Reshaping a minibinder for an archaeal plasmid stabilization protein

The target was a plasmid stabilization protein from unclassified Candidatus Altiarchaeales.

Target sequence: MSYSIRYHPNVKKYVGKLNKKDRTRIEKRIEILREDPYPTDTKFIKSKRYKNLKIFRIRCGKFRILYYVRHEKLIVVIVEIDKRERVY

Starting minibinder: QSKEERFNVLMYEKMAERLKNPKLKAKFEEAAKNRAGDSEMQKLIEALDDDDIMLFFVVNDEVAEQVEKEEEEEKKKNQ

Computed backbone of the complex, before any changes:
């Protein structure tokens, strides 16, 4: 199965502003989702912003990538990217 | 009206305004009138095509901001 990737407009803008190295790493990580939308580091997130949707998170270095999966339509929507890290 | 109910009603209303498919538009309109909860929202989301799901995310951002602003204004009135 191969999923298509769609970007929330805000995410597309954010990725476009990243330096080339970070953008390449993120795009490569997202590309994996086409073949497997649930890689081993996937985590379910209860999103306050998208409360009616099951949001998943994967990591890419200092970045976290949040996405929504439409299994029946074979699409992945990238909804948020941020680089916040929790302090233990 | 709870914040969660207000959020869903606004989502239904704004989606209905912008959807082109008349059958789906009518379902969102009906959900708004019925103050339908999260279960109906999930069913309607699953019926959206690829362009309408992208619209849903845009509308979601608008509604979240509106509800937040309404909440801030209500707190000021209670001071």
């Amino acid at each position: 199965m191969s999923y298509s990737i769609r970007y929330h407009p805000n995410v597309k803008k954010y990725v476009g502003k990243l330096n080339k190295k970070d953008r390449t790493r993120i795009e490569k990580r997202i590309e994996i989702l086409r073949e497997d939308p649930y890689p081993t580091d996937t985590k379910f997130i209860k999103s306050k912003r998208y409360k009616n949707l099951k949001i998943f998170r994967i990591r890419c270095g200092k970045f976290r990538i949040l996405y929504y999966v439409r299994h029946e339509k074979l699409i992945v929507v990238i909804v948020e990217i941020d680089k916040r890290e929790r302090v233990y | 009206q709870s914040k969660e109910e207000r959020f869903n009603v606004l989502m239904y209303e704004k989606m209905a305004e912008r959807l082109k498919n008349p059958k789906l538009k009518a379902k969102f309109e009906e959900a708004a009138k019925n103050r339908a909860g999260d279960s109906e929202m999930q069913k309607l989301i699953e019926a959206l095509d690829d362009d309408d799901i992208m619209l849903f995310f845009v509308v979601n951002d608008e509604v979240a901001e509106q509800v937040e602003k309404e909440e801030e204004e209500e707190k000021k009135k209670n001071q």

All structures and effects described here were computed, not measured by experiment.

In the first step, with I45→Q in its third helix, the binder was predicted to form its complex less readily than the starting design. Isoleucine had rested against the target's L53 while its backbone hydrogen-bonded to R70. Glutamine still touched L53 and added a hydrogen bond to the target's Y68, but the backbone bond disappeared and the binder's I53 came away from Y68. A polar amide probably suited this greasy patch less well, and the starting design remained the current lead.

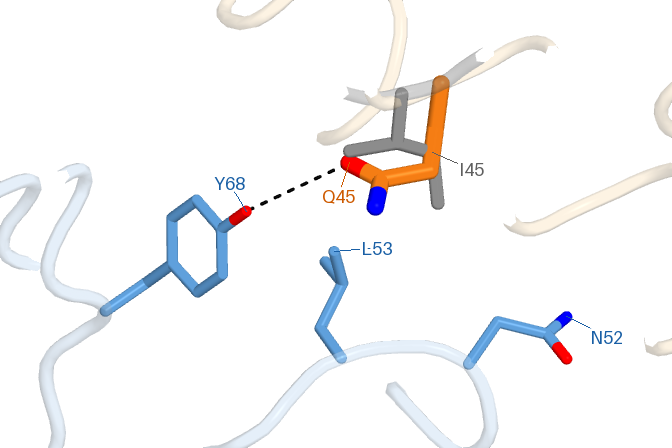
I45→Q near the target's N52, L53 and Y68, with the old side chain in gray, the new one in orange and target residues in blue. These views use one predicted model apiece and draw its polar contacts as dashes; the description keeps to bonds found in a majority of the models.

Looking at F57→H, in the fourth helix, the computed binding verdict was unfavorable. Phenylalanine had nestled among the target's H8, Y50, L53, Y68, V77 and V79. With histidine, the binder could not be placed reliably, so its new contacts were unknown. A polar ring may have been a poor trade in such hydrophobic surroundings.

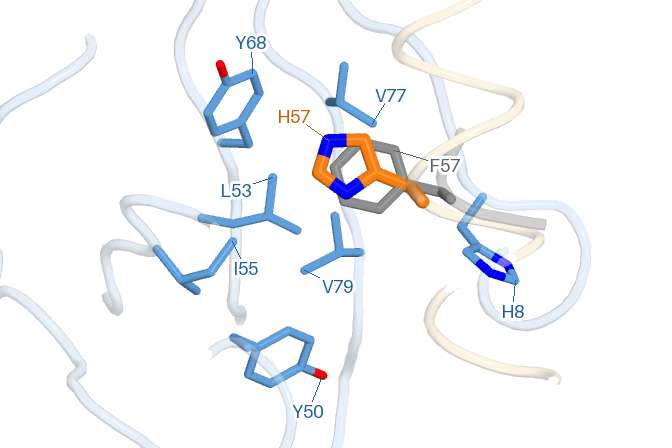
F57→H among the target's H8, Y50, L53, I55, Y68, V77 and V79.

The verdict on F57→M was improved predicted binding. Methionine gave up the ring's contact with the target's H8 but kept Y50, L53, Y68, V77 and V79. Elsewhere, the binder's N8 and D61 gained hydrogen bonds to the target's N52 and N10, respectively, while its E46 lost a backbone bond to R70. Methionine is nonpolar but flexible, which may have let the helix settle more comfortably. This variant became the current lead.

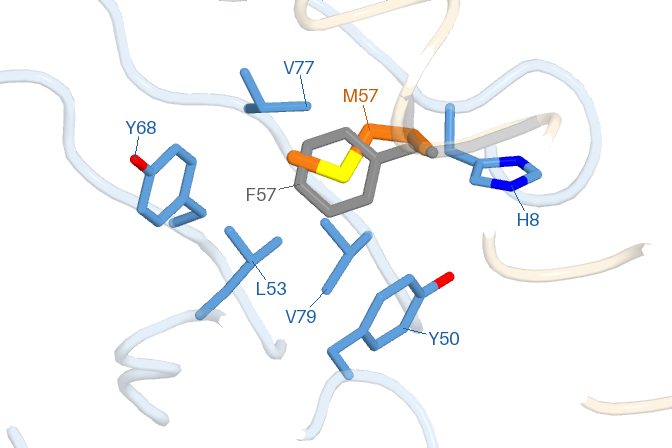
F57→M with the target's H8, Y50, L53, Y68, V77 and V79.

The E71→N variant seemed, in the model, to bind about as strongly as the current lead. Neither side chain, far along the fourth helix, made a lasting contact with the target, which likely explains why removing the charge mattered little. E71 stayed.

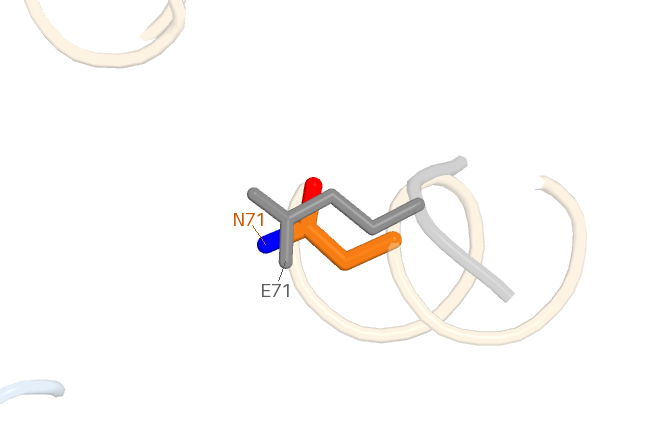
E71→N, with the old binder laid onto the new pose and no target residue close enough to draw.

With E65→D, also in the fourth helix, the complex was expected to form more readily. Glutamate had found no regular partner, whereas the shorter aspartate made a salt bridge with the target's R49. The binder's M57 slipped away from the target's Y50, but a polar group well placed to meet the arginine apparently outweighed that. The current lead now carried M57 and D65.

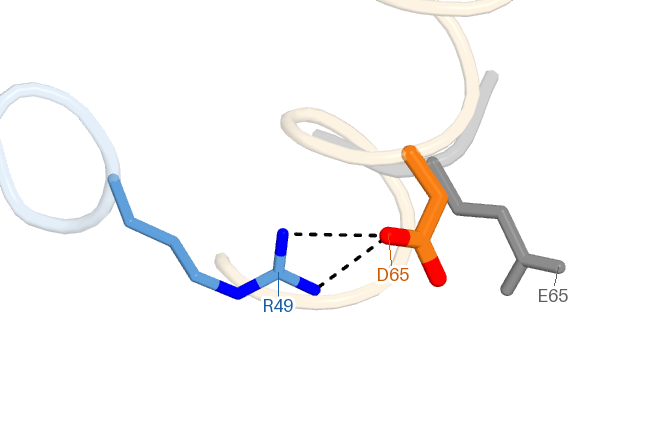
E65→D beside the target's R49.

For F7→N, in the first helix, the modelled effect on binding was unfavorable. Phenylalanine had lain against the target's K51, which asparagine only grazed. The binder's E4 also lost touch with K51, and its N8 lost the hydrogen bond to the target's N52. Lysine has a long hydrocarbon stem, and a broad ring probably supported it better than a small amide could.

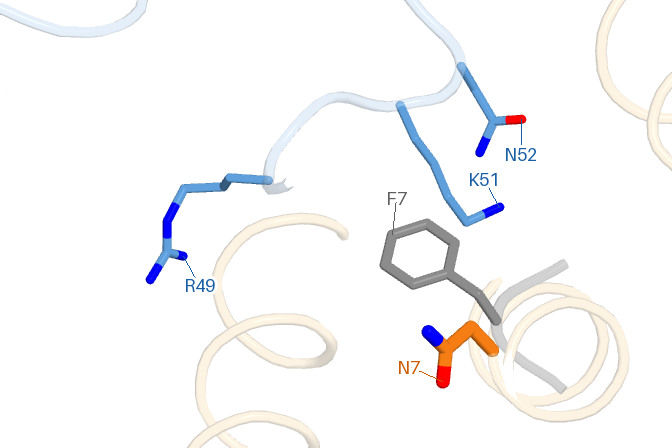
F7→N near the target's R49, K51 and N52.

The verdict on Q42→R, in the third helix, was reduced predicted binding. Glutamine had hydrogen-bonded to the backbone of the target's N52, while arginine settled on no partner. The binder's E4 and L48 also lost their respective contacts with the target's K51 and K73. Beyond the missing bond, extra positive charge may have been unwelcome on a target rich in lysine and arginine.

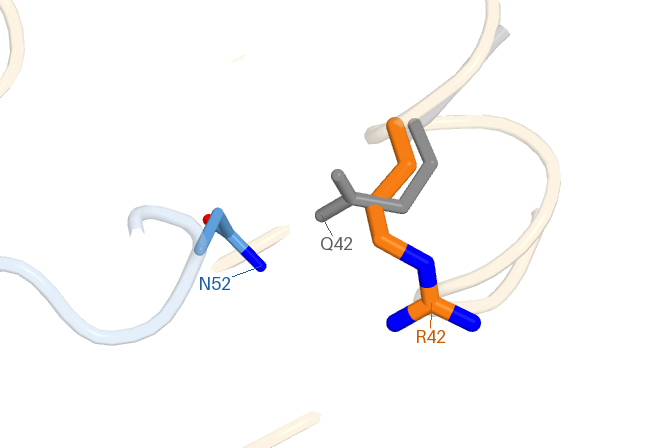
Q42→R next to the target's N52.

The M54→A variant appeared to bind less strongly than the current lead in the prediction. Methionine had reached from the fourth helix to R6 and V77 on the target's strands, and alanine was too short to touch either. The binder's M57 traded the target's Y68 for H8, and its E71 picked up a salt bridge with K48. Those shifts apparently did not make up for the lost packing.

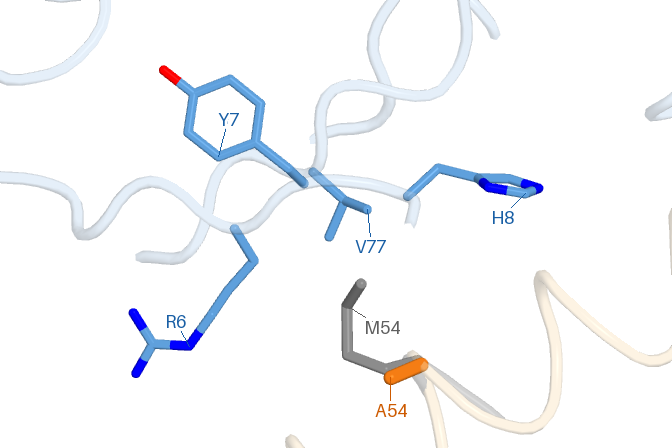
M54→A facing the target's R6, Y7, H8 and V77.

With D49→N, in the loop between the third and fourth helices, the complex was predicted to form as readily as before. Aspartate had only brushed the target's R70 and K73, and asparagine brushed R70 alone. The charge seemed to contribute little at that distance, and the substitution was not kept.

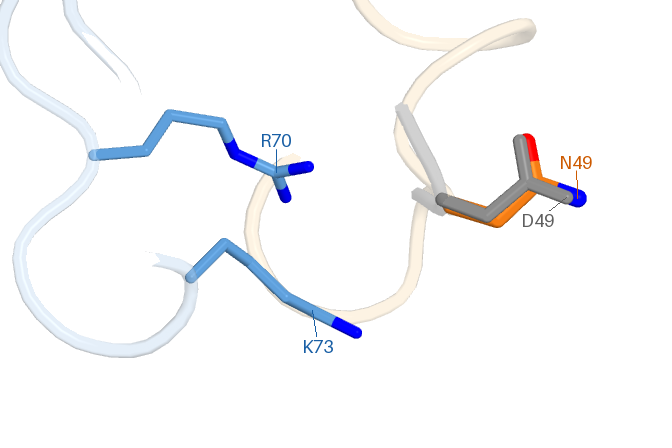
D49→N near the target's R70 and K73.

Looking at D61→E, in the fourth helix, the computed verdict was strongly unfavorable. Aspartate had touched the target's H8, hydrogen-bonded to H8 and Y50, and held R49 through a salt bridge and a backbone bond. Glutamate kept the Y50 bond and leaned on R49 and Y50, but lost H8 and both polar links to R49.

The changes spread further. Among them, the binder's V58 and D50 left the target's P9 and I75, and its E46 came close to the target's like-charged E72. Since the substitution preserved the charge, the extra length was the likely problem.

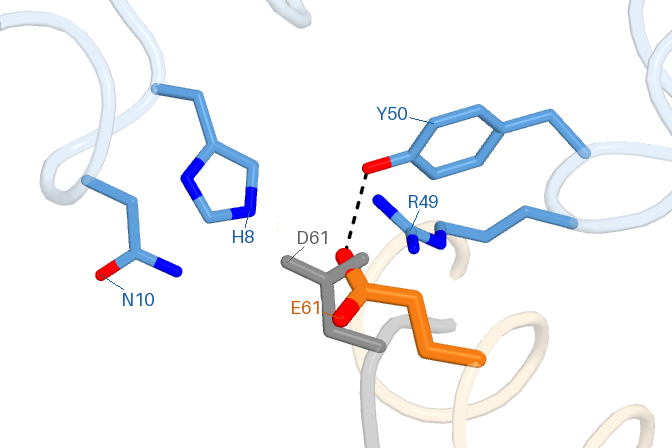
D61→E with the target's H8, N10, R49 and Y50.

The verdict on D65→N was essentially unchanged predicted binding. A hydrogen bond to the target's R49 replaced the salt bridge. This suggested that position 65 benefited from a short polar side chain able to meet the arginine, with the charge itself optional. D65 remained in the current lead.

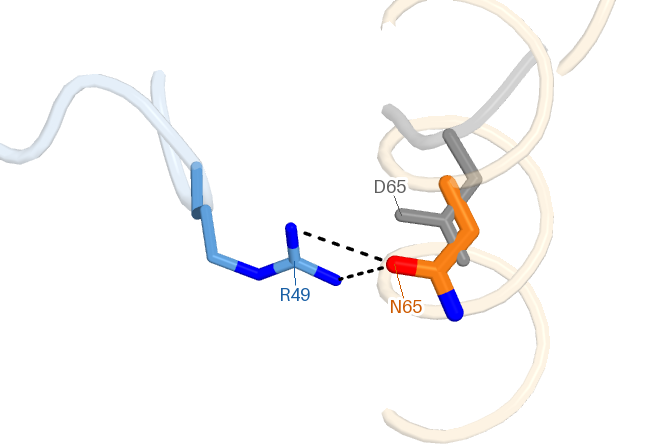
D65→N beside the target's R49.

The N60→Y variant looked, by computation, to bind far less strongly than the current lead. From the fourth helix, asparagine had hydrogen-bonded to the backbone of the target's R49 and rested against Y50. Tyrosine yielded no trustworthy arrangement of the complex. Plausibly, the large ring could neither fit beside this target loop nor replace the amide's bond.

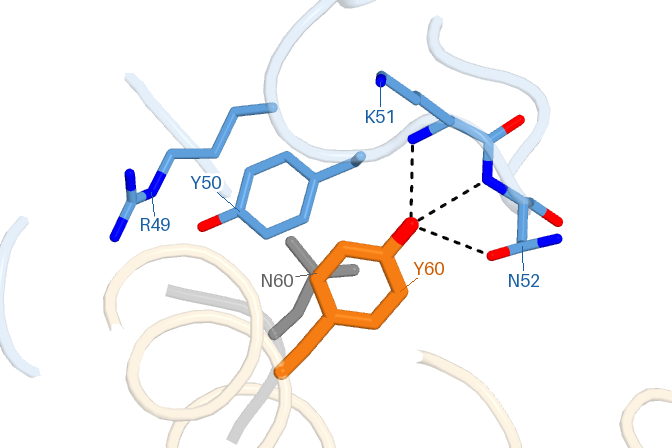
N60→Y near the target's R49, Y50, K51 and N52.

With D38→P, in the third helix, the complex was expected to form about as readily as before. Aspartate's salt bridge with the target's K51 vanished, proline made no contact in its place, and the binder's E4 also drew away from K51. Exposed salt bridges often contribute little because water competes for both partners, which may have been the case here. D38 was retained.

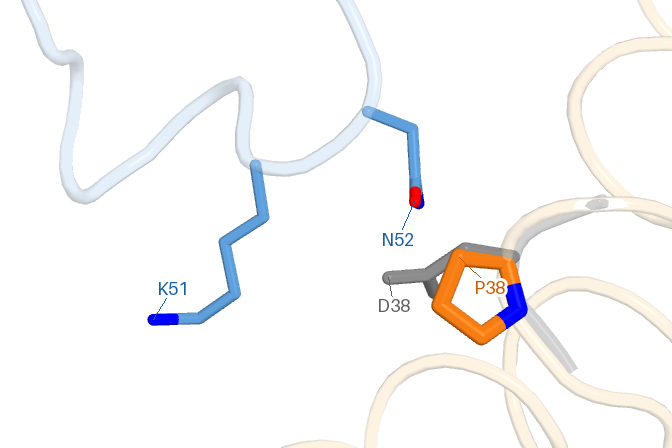
D38→P near the target's K51 and N52.

For D61→I, the modelled effect on binding was strongly unfavorable. Isoleucine only leaned on the target's Y50, abandoning aspartate's polar links to H8, R49 and Y50. The binder's E4, L48 and V58 also lost their respective contacts with the target's K51, K73 and P9. Like glutamate, isoleucine failed to engage H8, which pointed to that histidine as an important partner.

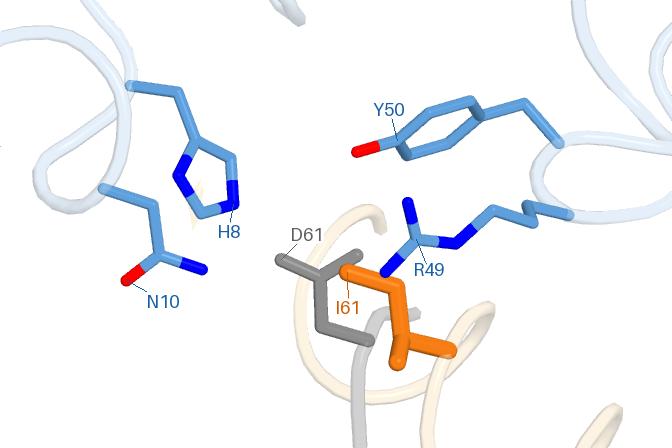
D61→I with the target's H8, N10, R49 and Y50.

The verdict on A64→V, in the fourth helix, was little change in predicted binding. Valine sat against the target's R49 as alanine had. The binder's M57 regained the target's Y50, while its E4 and D61 lost some packing against K51 and H8. There seemed to be room for a slightly larger nonpolar group but no reward for it, so alanine stayed.

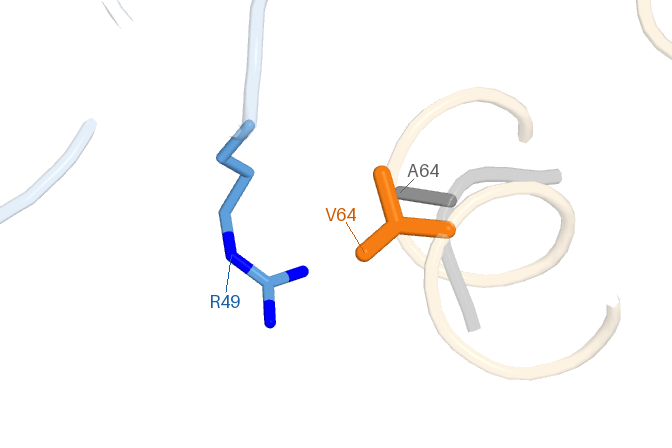
A64→V against the target's R49.

The A64→D variant seemed, in the model, to bind less strongly than the current lead. Aspartate kept the contact with the target's R49 and even added a salt bridge, and the binder's M57 again reached Y50. However, the binder's E4, N8 and L48 lost their links to the target's K51, N52 and K73. The local contacts did not explain the decline, though crowding another acid between the binder's D61 and D65 may have been costly.

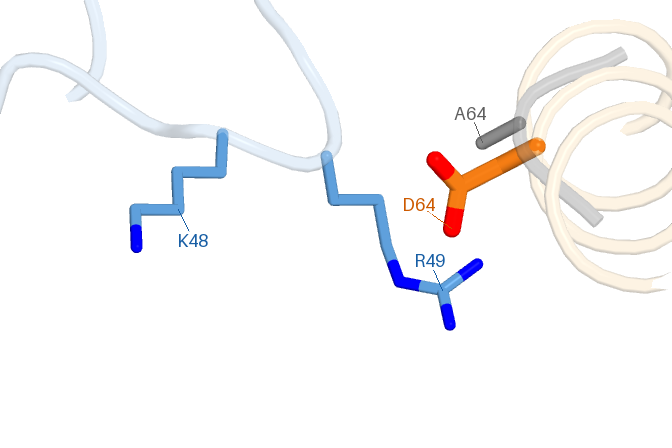
A64→D near the target's K48 and R49.

With E46→D, in the third helix, the complex was predicted to form just as readily. Glutamate had skimmed the target's R70, and aspartate skimmed both R70 and K73. Neither acid engaged firmly, so length probably mattered little, and E46 was left in place.

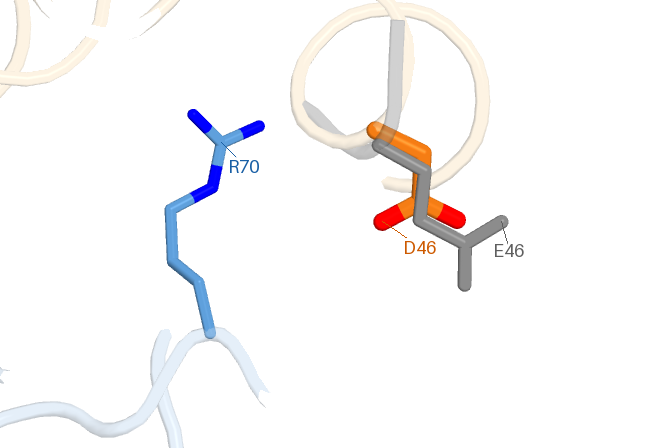
E46→D near the target's R70.

Looking at D61→N, the computed binding verdict was favorable. Asparagine kept both the hydrogen bond and the packing with the target's H8, while giving up the links to R49 and Y50. The binder's E68 came to rest against R49, although its I45, L48 and N60 lost contacts with the target's L53, K73 and Y50.

Asparagine is nearly the same size as aspartate, so together with the glutamate and isoleucine results, this suggested that a short polar fit to H8 mattered more than charge. The contacts did not fully explain why the amide came out ahead. N61 joined the current lead.

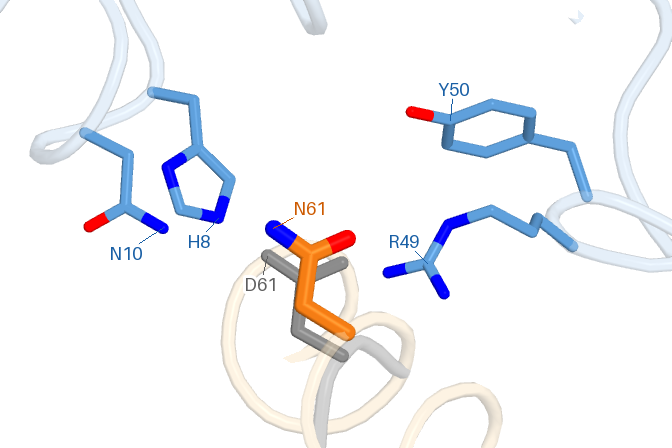
D61→N with the target's H8, N10, R49 and Y50.

The verdict on D51→E, early in the fourth helix, was unchanged predicted binding. Aspartate had formed a salt bridge with the target's R6, and the longer glutamate held no contact. That pairing was apparently dispensable, but with nothing gained, D51 stayed.

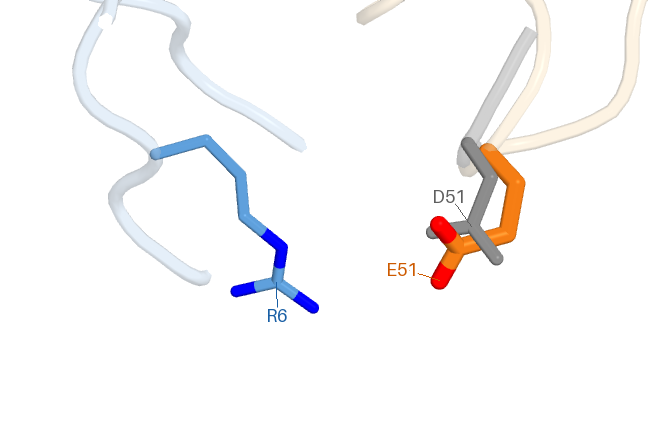
D51→E near the target's R6.

The best design overall carried F57→M, E65→D and D61→N, all in the fourth helix. It was predicted to bind far better than the starting design, with a confidently modelled interface.

Final minibinder: QSKEERFNVLMYEKMAERLKNPKLKAKFEEAAKNRAGDSEMQKLIEALDDDDIMLFMVVNNEVADQVEKEEEEEKKKNQ

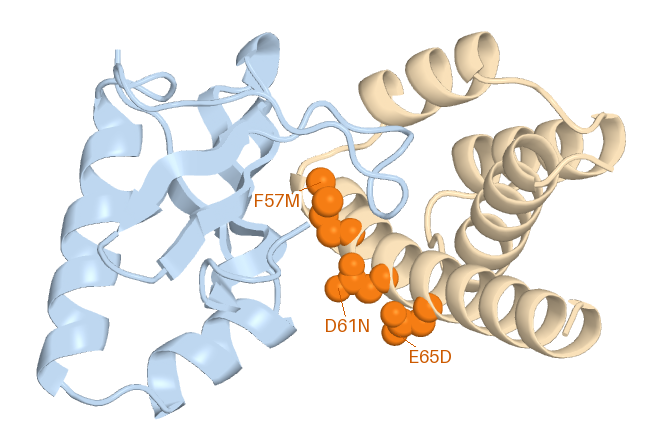
The final complex, with the target in pale blue, the binder in pale orange and the side chains that differ from the start as orange spheres.

For this target, the predictions favored a helix that laid nonpolar side chains across the strands and neighboring loop. Binder position 57 did best with methionine against the target's L53, Y68 and V79, and position 54 with a side chain long enough to reach R6 and V77. Isoleucine at binder position 45 and phenylalanine at 7, the latter against the target's K51, both outperformed polar replacements.

Beside that packing, the predictions favored precisely sized polar groups. On the binder, these were asparagine at 61 for the target's H8, asparagine at 60 and glutamine at 42 for the backbones of R49 and N52, and aspartate or asparagine at 65 for R49. Position 64 suited a small nonpolar residue, while 38, 46, 49, 51 and 71 tolerated the substitutions tried.

The predictions argued most strongly against a bulky ring at binder position 60 and a longer or hydrophobic side chain at 61. They also disfavored histidine at 57, alanine at 54, arginine at 42 and aspartate at 64. Even on this positively charged surface, shape and reach were better guides to predicted binding than adding salt bridges.